The patch this nanobody covers on bacterial CMP-N,N'-diacetyllegionaminic acid synthase combines strands, the end of a helix and neighbouring loops. It offers exposed backbone, hydrophobic side chains and scattered charges.

Target sequence: MNILFTLCGRAGSKGVKGKNARDFLDVPLVWYSMANIFLYMEKYAGNDDIKIVLNTDSEPLMNLVSRVKEVPVTIIHREESLAGDKVPKVAVILDNLNKAEESFAQKFDMVVDLDITSPLRTVQDVKNAIDRKKQRNDVDVVYSVAPSRRNPYFNMVKEENGFFCKAIPSNFTTRQEAPVFYDMNASIYAYSPDALRNKEHSTFFNSGCDAVVMADTGILDIDSEEDYELMQVIAKYLFENNEAFKESFIKANSWK

Starting nanobody: QVQLVESGGGLVQAGGSLRLSCAASGFDFRFYAMYWYRQAPGKEREWVAAISSNGSDTRYADSVKGRFTISRDNAKNTVYLQMNSLKPEDTAVYYCNVILGYIGGKRLSYWGQGTQVTVSA

Here is the predicted structure of the unmutated complex.
């Protein structure tokens, strides 16, 4: 199977200054995702043909990625037409696919995007997403989720007409009656190449989706400097107490 | 530093054969497709053949299909072009090429110096 891994990052991130090029526990943030790819190639790829691209307009990010010799990444300098705030991420992923198919003179069966700002991911999580997409060749994407701490029937509320009310009204009296909910954590997306080419990008995720469950690490999105600091505290705990997370950290740290 | 060095060109009679080689260095050859191009006098450079990084996919321009074979040896960092049933219109400088990335939507391509192939009637 021909698999394209994609890493995408912009210089002009909101919320956390220059986050794509920053250190996380003294290791460049992007190296955590590169460690997941390395470990996948080493342990699980078998006869699969793996290619890796970075799409970015950030020179510091290009330099960090290029320092890692064990993970040969092809740089795609992001076109200005794809750098805008309103450009759907899947449009950037399709551009990566098209350029990779040309550059590598091959077609891909799957495109796996790993979010640079999701360092709390194990190689097993990557394997689970790829395996699920292989099993579910009828879906357009398999993405990662975490169990939700919130339920719209019980403890999510909205402000409406001067009052607060439950996000979804119901007659449920126990949590066991309500459906289980998950949070998209933006960590892993395993795409169908045909869906990337043919599906409307602005509504891509409205249908044709399946999911794999990752651990709930407490903070799903980094939107502030405080989130960044707190995620490092959580990461330190996980790297000390969980061998799968520790493995990813050890590999990423070895490239210093 | 990326280097591509072609060899094996020369003068051959129509119907003959040549084998071109391109030795590569300065990048991890195993992970990249390789290309052959040619440029005849007074013409634009044209694509001839491509081979994927593991050699499983090969593609050819219509003008050479069935006569030319691209191959690679990843242990030697070398790509080959076996040219059979040569015709005078195959006369050109042959270049090997690799694409290592994209800048501003344009290929970051590296080229060898080329090797002359001359096919006499």
């Amino acid at each position: 199977m021909n698999i394209l891994f994609t890493l995408c990052g912009r210089a002009g991130s909101k919320g956390v200054k220059g986050k794509n090029a920053r250190d996380f526990l003294d290791v460049p943030l992007v190296w955590y995702s590169m460690a997941n790819i390395f470990l996948y190639m080493e342990k699980y790829a078998g006869n699969d043909d793996i290619k890796i691209v970075l799409n970015t307009d950030s020179e510091p990010l290009m330099n960090l990625v290029s320092r890692v010799k064990e993970v040969p990444v092809t740089i795609i300098h992001r076109e200005e037409s794809l750098a805008g705030d309103k450009v759907p991420k899947v449009a950037v992923i399709l551009d990566n696919l098209n350029k990779a198919e040309e550059s590598f003179a091959q077609k891909f069966d799957m495109v796996v995007d790993l979010d640079i700002t999701s360092p709390l991911r194990t190689v097993q999580d990557v394997k689970n997403a790829i395996d699920r997409k292989k099993q579910r060749n009828d879906v357009d994407v398999v993405y990662s989720v975490a169990p939700s701490r919130r339920n719209p029937y019980f403890n999510m509320v909205k402000e409406e007409n001067g009052f607060f009310c439950k996000a979804i009204p119901s007659n449920f009296t126990t949590r066991q009656e309500a459906p289980v909910f998950y949070d998209m954590n933006a960590s892993i997306y395993a795409y169908s190449p045909d869906a990337l080419r043919n599906k409307e990008h602005s509504t891509f995720f409205n249908s044709g989706c399946d999911a794999v469950v990752m651990a709930d690490t407490g903070i799903l999105d980094i939107d502030s400097e405080e989130d960044y600091e707190l995620m490092q505290v959580i990461a330190k705990y996980l790297f000390e107490n969980n061998e799968a997370f520790k493995e990813s950290f050890i590999k990423a740290n070895s490239w210093k | 530093q990326v280097q591509l060095v072609e060899s094996g060109g020369g003068l051959v009679q129509a119907g003959g054969s040549l084998r071109l080689s391109c030795a590569a260095s300065g990048f991890d050859f195993r992970f990249y497709a390789m290309y052959w191009y040619r440029q005849a006098p007074g013409k634009e450079r044209e694509w001839v053949a491509a081979i994927s990084s593991n050699g499983s996919d090969t593609r050819y321009a219509d003008s050479v299909k069935g006569r030319f074979t691209i191959s690679r040896d990843n242990a030697k960092n070398t790509v080959y072009l076996q040219m059979n049933s040569l015709k005078p219109e195959d006369t050109a400088v042959y270049y090997c090429n690799v694409i290592l990335g994209y800048i501003g939507g344009k290929r970051l391509s590296y080229w060898g110096q080329g090797t002359q192939v001359t096919v006499s009637a």

All structures and outcomes here are computed, and none is measured. Numbering runs sequentially along each chain, without an antibody scheme. Each variant is built on and compared with the template, the best design so far.

At the start, the binder's CDR1 touches target P72 and F104, and CDR2 reaches target K51 and A105. In CDR3, binder Y102 pairs its backbone with target I75 and H77, while binder R107 forms a salt bridge with target E102.

Problem: Is the S52→N variant worth pursuing for binding?

Solution: Yes, it is predicted to bind far better. In CDR2, the serine only grazes target F104, A105 and Q106. Asparagine hydrogen-bonds to Q106, probably helped by its longer reach, and binder Y32 gains a hydrogen bond to target T74. This becomes the template.

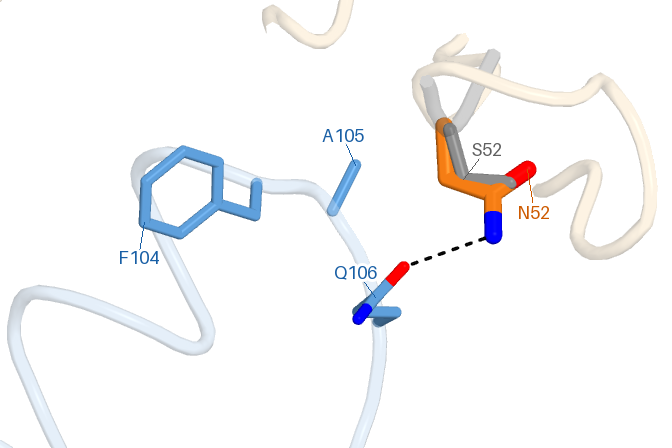
S52→N beside target F104, A105 and Q106, with the old side chain gray, the new one orange and the target blue. In every panel, a dashed line is a polar contact in that particular model; some don't hold up in repeat predictions, and the text doesn't count them.

Problem: Is binding diminished in the variant with Y35→G, S53→H and R59→K?

Solution: Yes, predicted binding is greatly diminished, and no reliable pose emerges. In the template, Y35 in CDR1 hydrogen-bonds to the backbone of target E102. In CDR2, S53 hydrogen-bonds to target K51 and R59 rests on target A105. With three contacts disturbed together, no single mutation can be blamed.

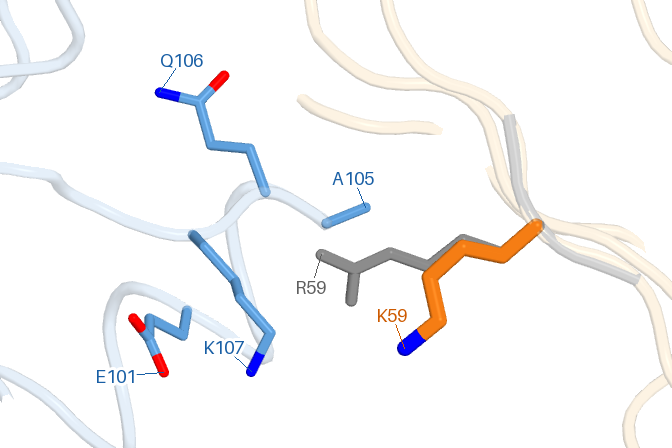
R59→K overlaid on the earlier pose, near target E101, A105, Q106 and K107.

Problem: How does predicted affinity change with N52→F?

Solution: It falls sharply, leaving no credible binding mode. Phenylalanine cannot make asparagine's hydrogen bond to target Q106, and its ring may be too bulky here. We keep N52.

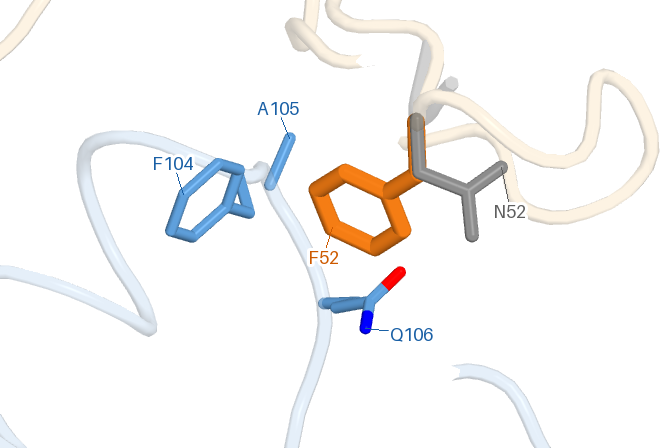
N52→F overlaid on the earlier pose, near target F104, A105 and Q106.

Problem: Is the variant with D28→I, Y32→N and D57→S a stronger or weaker binder than the template?

Solution: Stronger, by prediction. In CDR1, D28 has no lasting contact, whereas isoleucine lies against target P72, a natural hydrophobic partner. N32 gives up tyrosine's hydrogen bond and packing with target T74 and only brushes F104. In CDR2, position 57 stays peripheral, near target A105. The new packing may outweigh the losses, but no mutation is tested alone. All three enter the template.

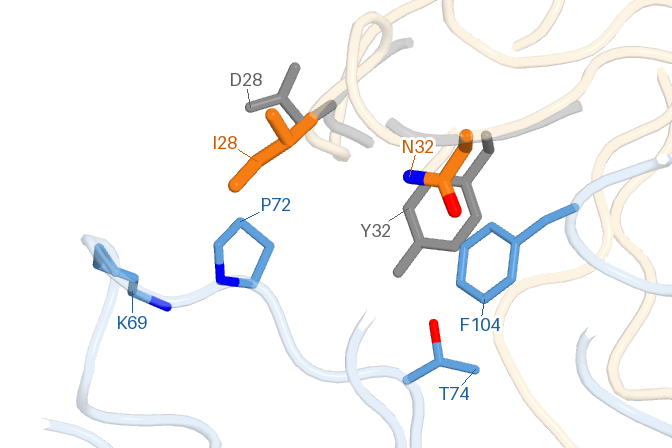
Y32→N and D28→I with target K69, P72, T74 and F104.

Problem: Does G101→L merit pursuing for binding?

Solution: No, it is predicted to bind far worse, and its placement is uncertain. This CDR3 glycine lightly touches target T74 and I75, just before the backbone pairing. A side chain may crowd the strand or restrict the loop's shape.

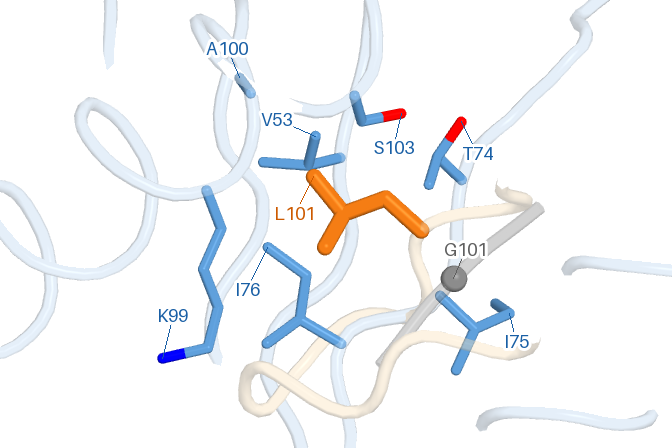
G101→L overlaid on the earlier pose, with target residues including T74, I75, I76 and S103.

Problem: Do L100→W, Y102→T and G105→W together diminish binding?

Solution: Yes, severely in the prediction, which finds no dependable pose. In the template's CDR3, L100 skims target T74 and I75, and G105 skims target E79 and K99. Y102 does much more, packing against target I76, K99 and S103 and making several hydrogen bonds. Losing its ring could be costly, but so could adding either tryptophan.

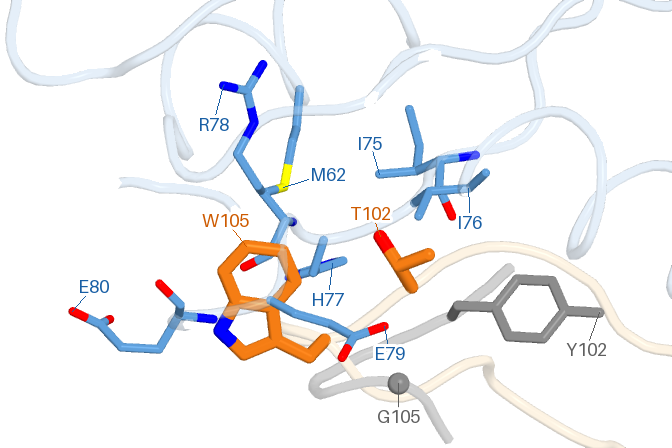
Y102→T and G105→W overlaid on the earlier pose, near target I75 through E80.

Problem: What does L100→I do to predicted affinity?

Solution: It drops steeply, and the binder has no convincing pose. Leucine's faint contact with target T74 and I75 doesn't explain this. Perhaps its shape supports CDR3 in a way that isoleucine, branched nearer the backbone, cannot.

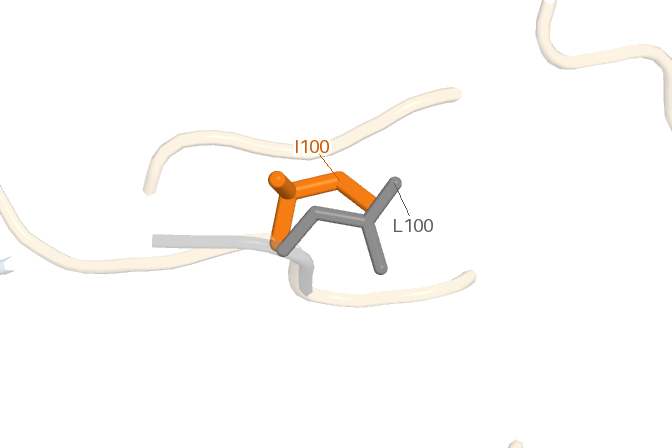
L100→I overlaid on the earlier pose, with no target residue close enough to draw.

Problem: Is the variant with F31→Q, Y35→V and N54→R stronger or weaker than the template?

Solution: Neither; predicted binding is about on par. In CDR1, Q31 keeps phenylalanine's contact with target P72, but V35 loses the hydrogen bond to target E102's backbone. In CDR2, N54 hardly reaches target D49, whereas arginine forms a salt bridge with it and hydrogen-bonds to the backbone of target N47 and D48. Gain and loss may cancel. The template stands.

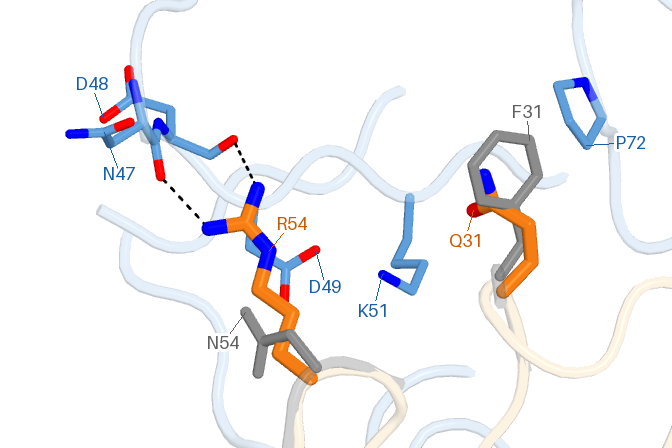
F31→Q and N54→R with target N47, D48, D49, K51 and P72.

Problem: Is S57→T worth taking further for binding?

Solution: Not for binding, which is predicted to be essentially unchanged. Both residues only graze target A105 from CDR2, so the extra methyl seems to have little to do. S57 stays.

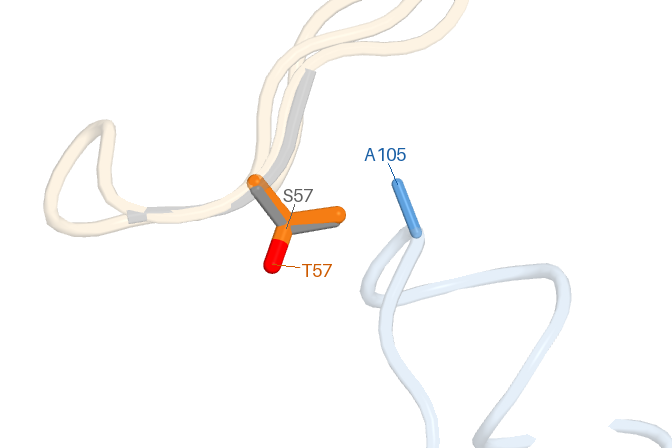
S57→T beside target A105.

Problem: Is binding diminished in the G104→A variant?

Solution: Yes, the prediction is weaker. Either residue makes only glancing contact with target H77 and E79, so the contacts give no clear reason. CDR3 may need a backbone bend that comes more easily to glycine.

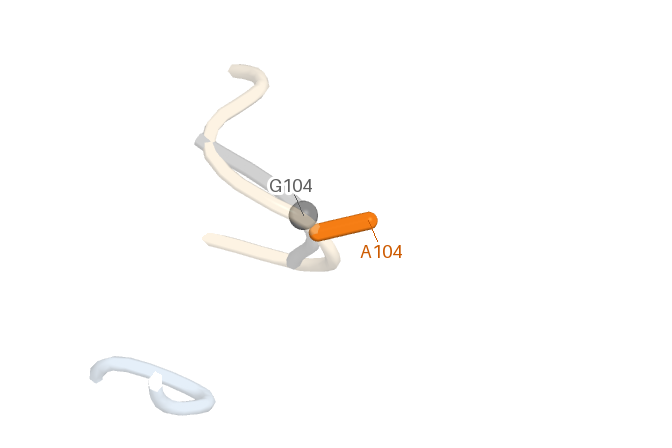
G104→A, with no target residue close enough to draw.

Problem: How does predicted affinity respond to Y102→W?

Solution: It rises. Tryptophan keeps the backbone pairing with target I75 and H77 and the packing on I76 and K99. Tyrosine's hydrogen bonds to target E102 and the backbone of K99 and S103 give way to packing on E102 and a hydrogen bond to S103. Binder G104 also gains backbone hydrogen bonds with target H77 and K99. The larger ring plausibly seats the loop better between strand and helix, and W102 joins the template.

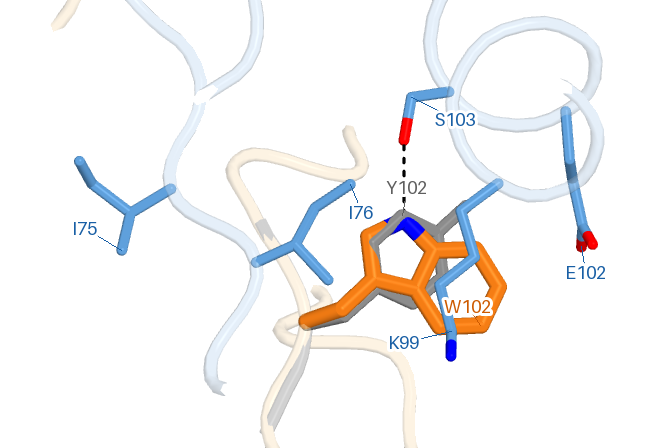
Y102→W among target I75, I76, K99, E102 and S103.

Problem: Is the S53→L variant a stronger or weaker binder than the template?

Solution: Much weaker by prediction, with no trustworthy pose. Leucine cannot replace this CDR2 serine's hydrogen bond to target K51, and a greasy side chain probably sits poorly beside charged K51 and D49.

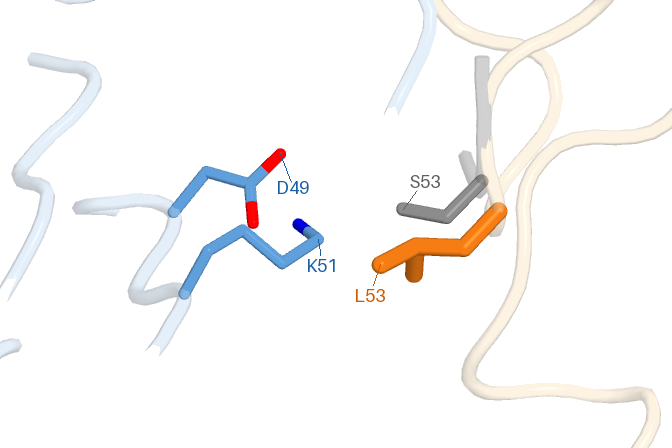
S53→L overlaid on the earlier pose, near target D49 and K51.

Problem: Is the S53→D variant worth pursuing for binding?

Solution: No, it is expected to bind worse. Aspartate turns the hydrogen bond with target K51 into a salt bridge, and binder S57 gains a hydrogen bond to target A105's backbone. But the new negative charge lies close to target D49, and repulsion likely outweighs those gains.

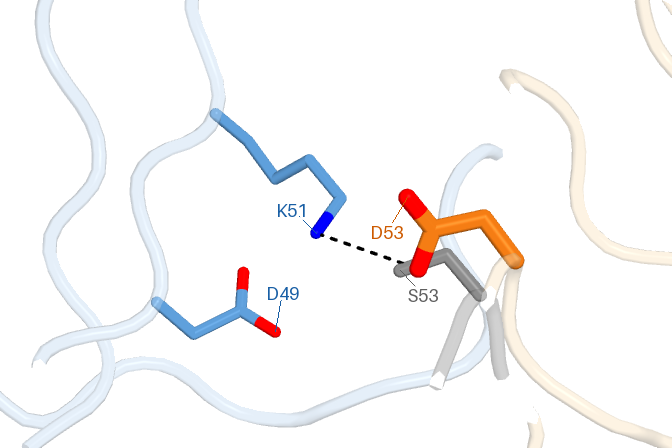
S53→D beside target D49 and K51.

Problem: Does G101→Y diminish binding?

Solution: Yes, predicted binding is heavily diminished. Tyrosine packs against target I75, which glycine merely brushes. As with leucine, making room for a side chain may strain the neighbouring backbone pairing.

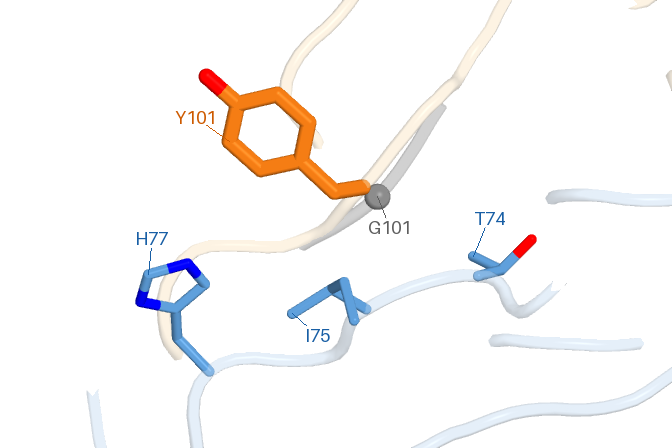
G101→Y with target T74, I75 and H77.

Problem: What happens to predicted affinity with I103→T?

Solution: It holds about steady. Both side chains only skim target H77, suggesting that this CDR3 position need not be hydrophobic. The template keeps I103.

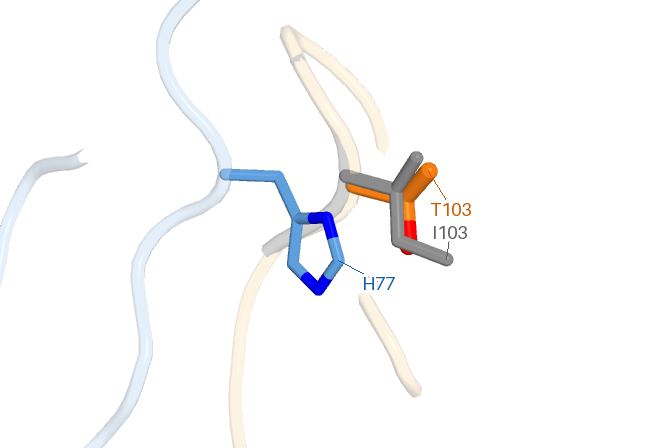
I103→T beside target H77.

Problem: Is the G101→Q variant stronger or weaker than the template?

Solution: Far weaker, as modelled. Unlike glycine, glutamine packs on target I75 and hydrogen-bonds to H77. Binder F31 also gains contact with target K51, while binder R107 loses its packing on target E102. Aliphatic, aromatic and polar replacements all fare badly here, which points to a need for glycine's small size or flexibility.

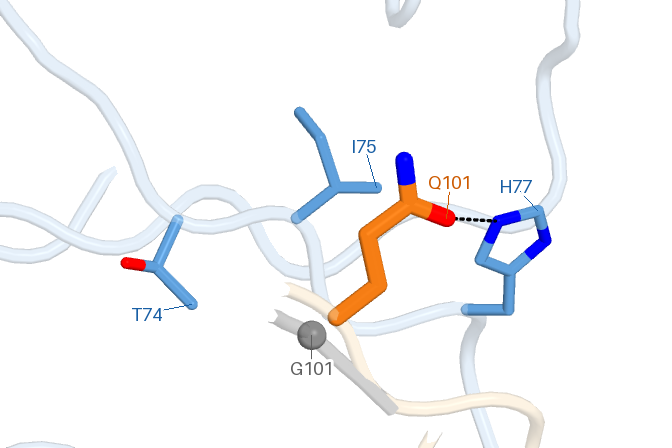
G101→Q with target T74, I75 and H77.

The best design overall carries D28→I, Y32→N, S52→N, D57→S and Y102→W. Its interface is modelled with confidence, and it is predicted to bind far better than the starting nanobody.

Final sequence: QVQLVESGGGLVQAGGSLRLSCAASGFIFRFNAMYWYRQAPGKEREWVAAINSNGSSTRYADSVKGRFTISRDNAKNTVYLQMNSLKPEDTAVYYCNVILGWIGGKRLSYWGQGTQVTVSA

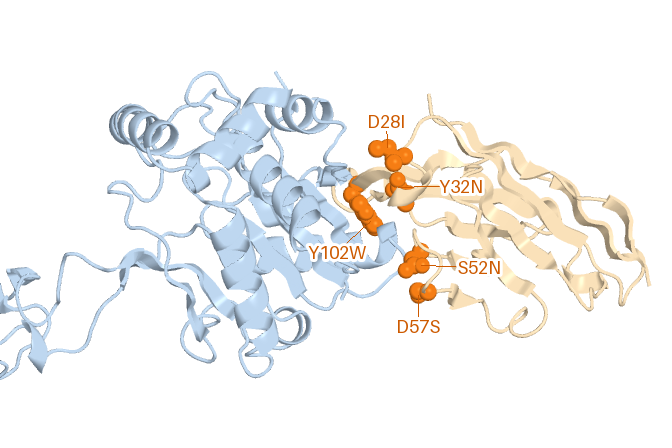
The final complex, with the target pale blue, the binder pale orange and the mutated side chains as orange spheres.

The predictions favor a CDR3 that pairs its backbone with target I75 and H77 and sets a large aromatic, preferably tryptophan, at binder position 102 against target I76, K99 and E102. Around it they favor binder L100, G101 and G104, despite their sparse side-chain contacts. Binder I99 rests on the helix and R107 answers the charge of target E102, though neither is varied.

In CDR2, the predictions favor modest, neutral hydrogen-bonding residues: N52 for target Q106 and S53 for target K51. In CDR1, the final model has I28 and F31 covering target P72, A33 against target F104 and A105, and Y35 bonded to target E102's backbone, with their individual contributions unresolved. Binder positions 57 and 103 tolerate threonine.

The changes to avoid, by these predictions, are replacing binder G101 or G104, swapping L100 even for isoleucine, putting bulky hydrophobic groups at 52 or 53, and bringing a negative charge next to target D49.